# Designing a helical minibinder against a Verrucomicrobiota monooxygenase

The binder covered a largely helical surface of a monooxygenase from Verrucomicrobiota, where nonpolar side chains lay among acidic ones, along with parts of nearby strands and loops. All structures and outcomes here were computed, and none was tested by experiment.

Target sequence: MKDRLSKLNVLVVRYKYDLREDNDIIELSKNEEMLKIWSTIPGLGVKFALANPDENEYGGVYLFEDDESLEAFLASPLLKEWGEHPDVSELTFRKYQVLPDFTLKTIKPNYISGDFINDLAPKS

The starting design, an 88-residue minibinder with three helices: GKRRERKREWMLRMAKALLEYLEALAKAIKKSKSGDKEANKEKYDYLSFMAKKVRDFLEKNKKDPDYFDSKEGKDVFLYFFYFMRLLV

Binder helix 1 lay along the target stretch from F73 to P86, helix 2 faced target E33 to T40, and helix 3 and the terminal residue reached target M34, Y62 and W82. Each round made replacements in the current lead, the best design up to then.

## Round 1: L25V + F83M

L25V + F83M weakened predicted binding and was discarded. In helix 1, valine kept leucine's contact with target P42 and added T40. In helix 3, phenylalanine had rested on target M34 and I37, whereas methionine held only I37. Losing the broad ring may have mattered, but the two effects could not be separated.

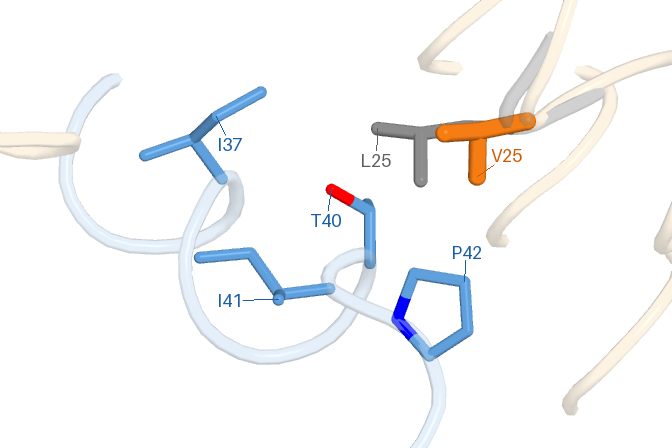
Binder L25V near target I37, T40, I41 and P42, with the old side chain gray, the new one orange and target residues blue. The close-ups each come from a single predicted structure, whose polar contacts are dashed; the text goes by what most predictions agree on, which may be fewer bonds.

## Round 2: L25I + L87V

With L25I + L87V, the design was a poorer predicted binder, so the current lead stood. Both new side chains gained neighbors: I25 reached target T40, and V87, at the end of helix 3, reached target F73. Elsewhere, binder Y46 lost its hydrogen bond to the target I37 backbone. Beta-branched residues also suit helices less well than leucine, a possible further cost.

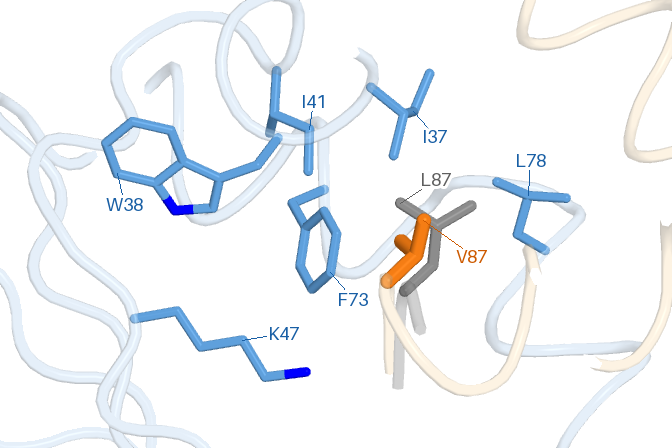
Binder L87V among target I37, W38, K47 and F73.

## Round 3: Y21H + Y46N

Y21H + Y46N made predicted binding far weaker and was dropped. Y21 in helix 1 had spanned target F73, S76 and L78, but histidine touched only L78. Y46 in helix 2 had lain across target E33, K36 and I37 while hydrogen-bonding to the backbone there; asparagine kept only the K36 contact. Both smaller side chains apparently lacked the reach of tyrosine.

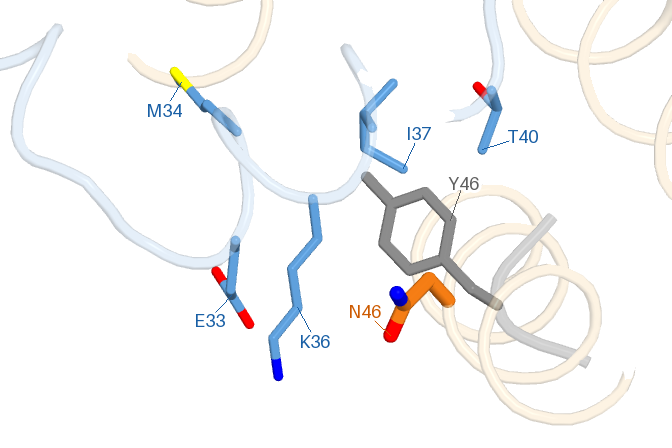
Binder Y46N beside target E33, K36 and I37.

## Round 4: L22I + K43R

L22I + K43R was expected to hurt and was not kept. L22 in helix 1 had only grazed target I37, and isoleucine made no lasting contact. In helix 2, arginine preserved lysine's hydrogen bond to the target S39 backbone but stopped packing against that residue. Binder Y46 again lost its bond to target I37, suggesting a small shift of helix 2.

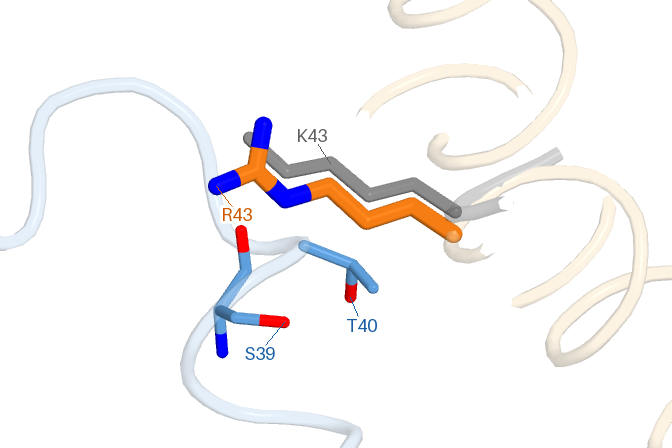
Binder K43R next to target S39 and T40.

## Round 5: Y46K + F81I

Y46K + F81I gave a much poorer predicted binder and was set aside. Like asparagine, K46 touched only target K36 and made no backbone hydrogen bonds, and it also brought like charges together. In helix 3, I81 gave up phenylalanine's packing against target W82 and H85. Both designs lacking a ring at position 46 had fared badly, which pointed to that position without isolating it.

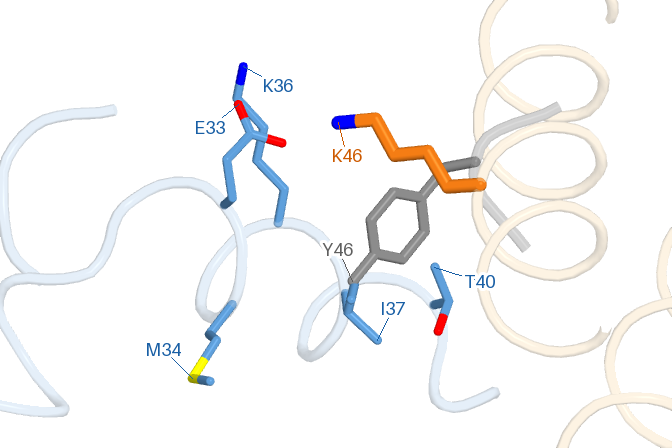
Binder Y46K facing target E33, K36 and I37.

## Round 6: L18M

L18M left predicted binding about the same, and leucine stayed. In helix 1, methionine rested on target L78 just as leucine had, so either flexible nonpolar side chain seemed adequate. A new salt bridge between binder R85 and target D22 brought no evident benefit.

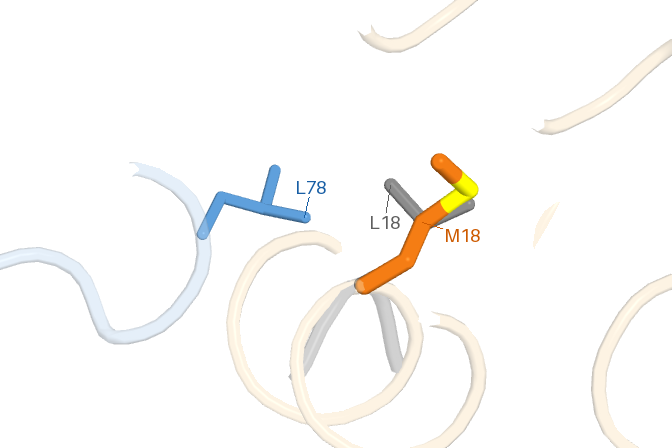
Binder L18M against target L78.

## Round 7: R13E + L47D

Predicted binding was weaker with R13E + L47D, and the pair was discarded. R13 in helix 1 had formed salt bridges with target E81 and E84; glutamate lost them and placed a negative charge by that acidic patch. In helix 2, D47 kept leucine's contact with target T40 and added a hydrogen bond to it. The charge reversal seemed the likelier cause, although neither replacement was tried alone.

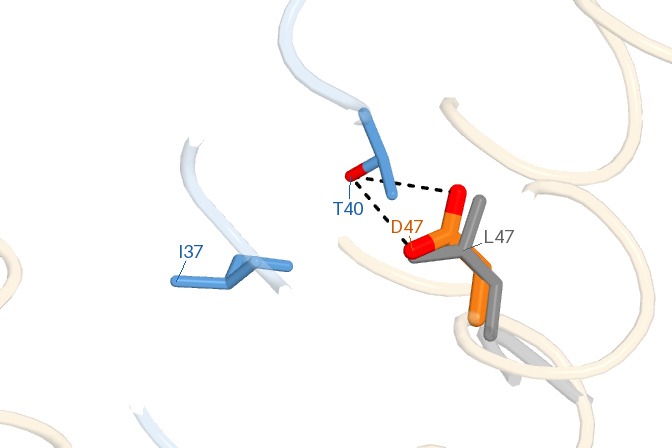
Binder L47D near target I37 and T40.

## Round 8: L18W + Y82L

L18W + Y82L produced a poorer predicted binder, leaving the current lead in place. W18 added target I37 to the L78 contact, while L82 in helix 3 touched target L28 and M34 as tyrosine had. Binder A17 lost touch with target E81, perhaps because of its bulkier neighbor, but the contacts offered no clear explanation.

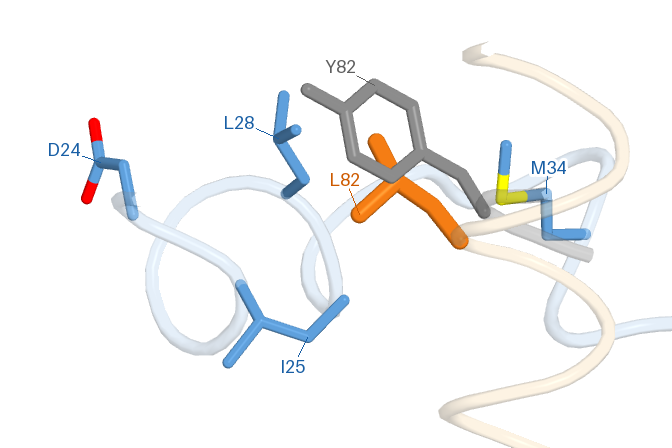
Binder Y82L beside target D24, I25, L28 and M34.

## Round 9: R3K

R3K made little difference to predicted binding and was not adopted. Near the start of helix 1, arginine had merely brushed target D87, and lysine found no stable partner. Keeping the charge at this peripheral position probably changed little.

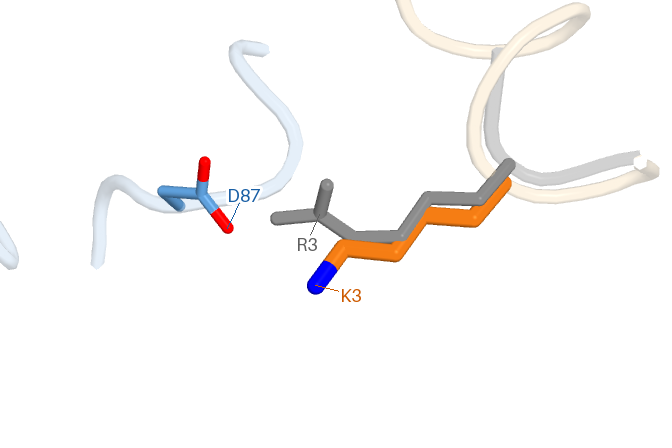
Binder R3K near target D87.

## Round 10: L25V + Y82F

L25V + Y82F was expected to hurt, and neither replacement was kept. V25 still touched target P42. F82 retained target L28 and M34 and also approached D22 and N23, polar partners ill suited to a bare ring. Helix 1 lost contacts with target S76, P77 and E81, though it gained others through binder M14. Every design with a beta-branched residue at position 25 had fallen short, always alongside another replacement.

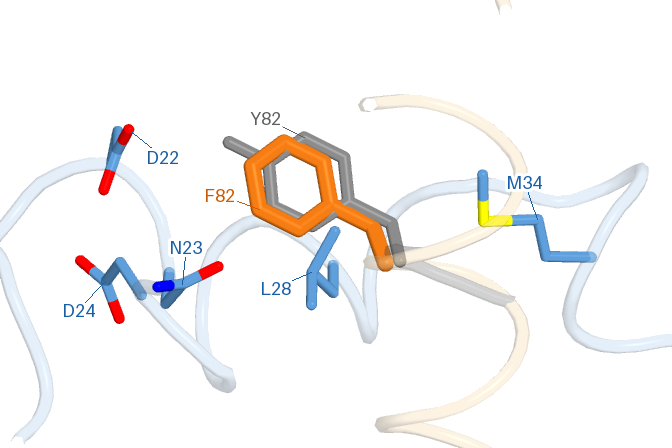
Binder Y82F among target D22, N23, L28 and M34.

## Round 11: K7M + V88I

K7M + V88I strengthened predicted binding, and this design became the current lead. K7 in helix 1 had lacked a steady partner, whereas methionine settled against target H85 and P86. At the binder's terminus, I88 kept valine's contacts with target Y15, Y62 and W82, reached L78 and L79, and added a backbone hydrogen bond to K47. Both replacements covered more nonpolar surface, so either could have contributed.

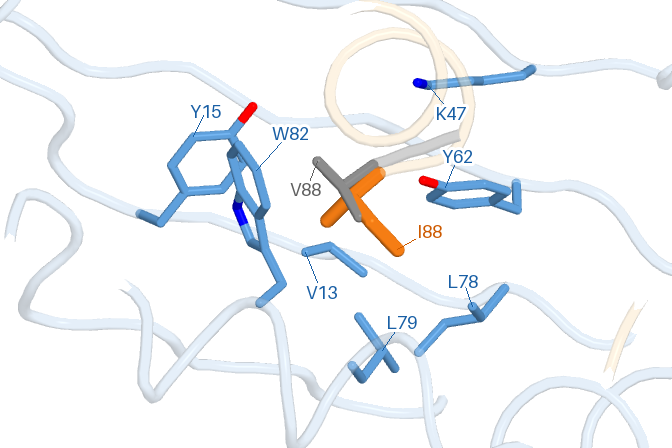
Binder V88I among target Y15, K47, Y62, L78, L79 and W82.

## Round 12: E5K + Y46F

Adding E5K + Y46F weakened predicted binding, so the current lead was retained. Position 5 in helix 1 stayed clear of the target with either residue. F46 kept the packing on target E33, K36 and I37 but, without a hydroxyl, lost the hydrogen bonds to the backbone of E33, M34 and I37. With the larger setbacks for asparagine and lysine, this suggested that both ring and hydroxyl mattered.

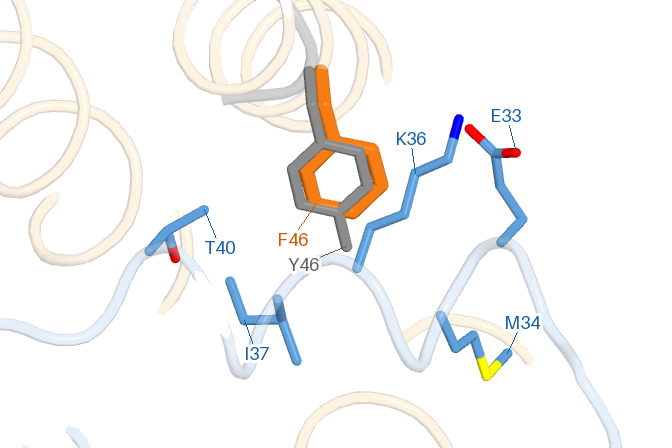
Binder Y46F alongside target E33, M34, K36 and I37.

## Round 13: L47I + L86K

L47I + L86K yielded a far poorer predicted binder and was dropped. I47 still rested on target T40. L86 in helix 3 had nestled against target M34, L35 and W38, and lysine lost all of that packing, keeping only the backbone hydrogen bond to target K47. A charge in place of leucine at this nonpolar site was the probable cause.

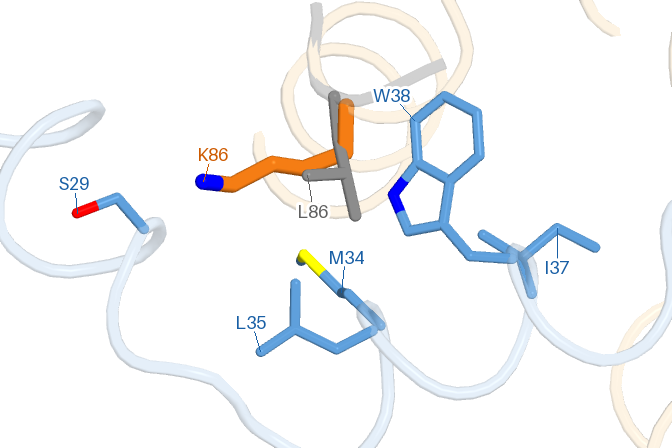
Binder L86K near target M34, L35 and W38.

## Round 14: F81K + I88W

Predicted binding was stronger with F81K + I88W, which was carried into the current lead. K81 surrendered the ring's packing on target Y17, W82 and H85. W88 kept target L78, L79 and W82, extended to V13, Y62 and F73, and hydrogen-bonded through its backbone to Y15 instead of K47 and Y62. The large indole plausibly filled this hydrophobic pocket better, although lysine's share remained unknown.

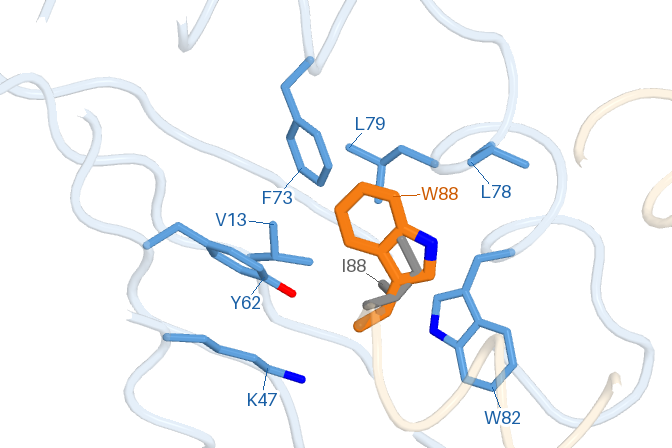
Binder I88W among target V13, Y62, F73, L78, L79 and W82.

## Round 15: L22N

L22N alone made predicted binding much weaker and was rejected. Leucine had scarcely touched target I37, so direct contact did not explain the size of the drop. Binder Y21 lost its packing on target S76, and binder Y46 and F49 lost theirs on target E33. L22 may have supported the arrangement of the helices, a role that neither polar asparagine nor the earlier, differently shaped isoleucine need have filled.

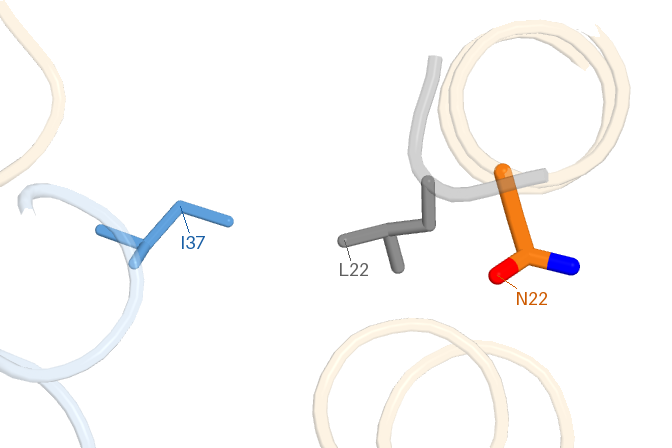
Binder L22N near target I37.

## Round 16: L86V + L87A

L86V + L87A was expected to hurt greatly and was not retained. V86 touched target L28 and L35 but no longer M34 or W38, and A87 lost the backbone hydrogen bond to target Y62. Binder W88 also lost its packing on target V13 and Y62. Shortening both leucines probably loosened the whole end of helix 3.

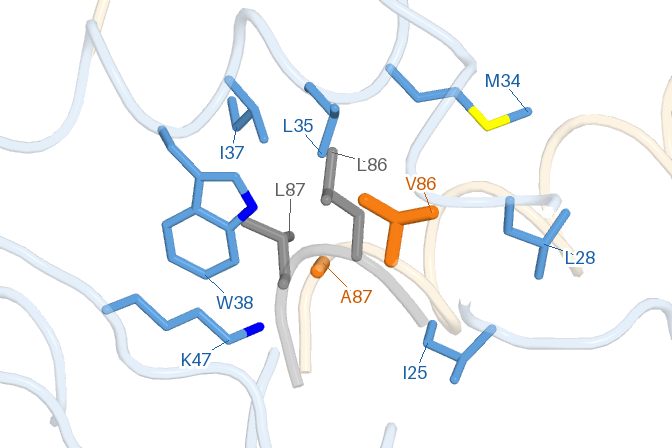
Binder L86V + L87A near target L28, M34, L35, W38 and K47.

## Round 17: Y82D

Y82D gave a better predicted binder and joined the current lead. Aspartate touched target L28 and M34, as tyrosine had. The gains appeared elsewhere: binder W10 packed on target E81, binder K81 on target H85, and binder Y46 hydrogen-bonded to the target M34 backbone. A small polar residue may have let the binder seat better than the bulkier tyrosine, leucine or phenylalanine did, but the local contacts did not show why.

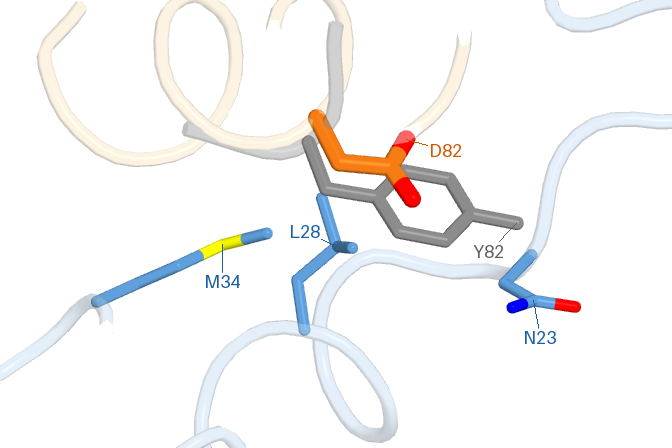
Binder Y82D beside target N23, L28 and M34.

## Round 18: Y21I + L87Y

Y21I + L87Y weakened predicted binding and was discarded. I21 lost target F73 and picked up P77, while Y87 exchanged target W38 for I37, F73 and L78. Binder Y46 lost its hydrogen bond to target I37. The new ring took over neighbors of the old one at position 21, apparently without making up for what was disturbed.

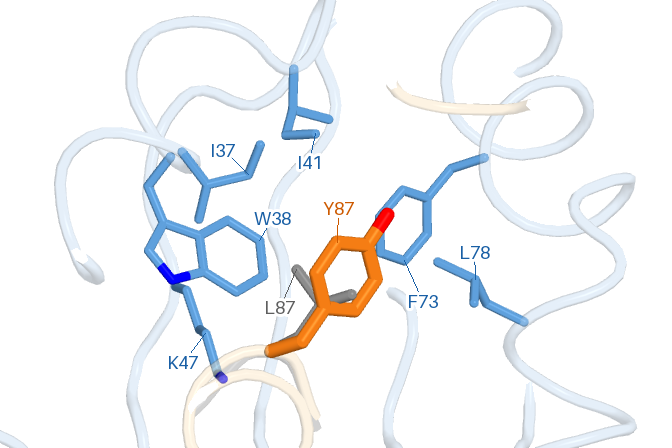
Binder L87Y among target I37, W38, F73 and L78.

## The final design and what the target favors

The best design came from round 17 and differed from the start by K7M + F81K + Y82D + V88W. Its predicted binding was far stronger, and its interface was modelled with confidence.

Final sequence: GKRRERMREWMLRMAKALLEYLEALAKAIKKSKSGDKEANKEKYDYLSFMAKKVRDFLEKNKKDPDYFDSKEGKDVFLYFKDFMRLLW

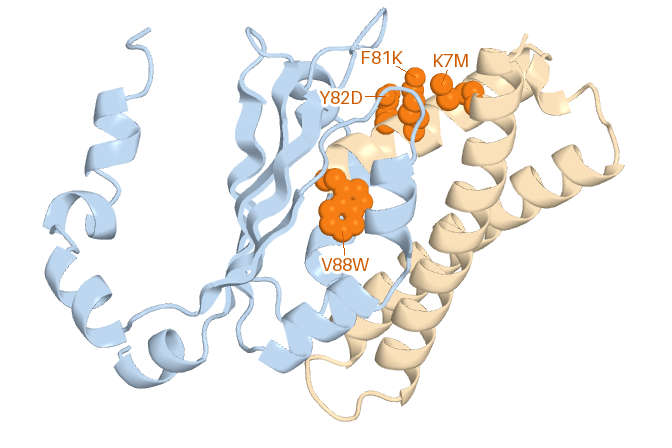
The final complex, with the target pale blue, the binder pale orange and side chains that differ from the start as orange spheres.

The predictions favored a hydrophobic end to helix 3: tryptophan at binder position 88 in the pocket around target V13, Y62, F73 and W82, and leucines at 86 and 87 against target W38. On helix 2, they favored Y46, with its ring on target E33, K36 and I37 and its hydroxyl toward the backbone.

On helix 1, the preferred set was M7 at target H85 and P86, positively charged R13 by target E81 and E84, leucine or methionine at 18, aromatic Y21 at target F73, and leucines at 22 and 25. Binder W10 and M84 also packed against the target but were never varied. Positions 81 and 82 accepted charge, with K81 forming a salt bridge to target D22 in the final model.

The predictions argued against a polar residue at binder position 22, an acid at 13, a charge at 86, shorter side chains at 86 and 87, and losing either the ring or the hydroxyl at 46. Apart from L22N, these warnings came from paired replacements and remained inferences.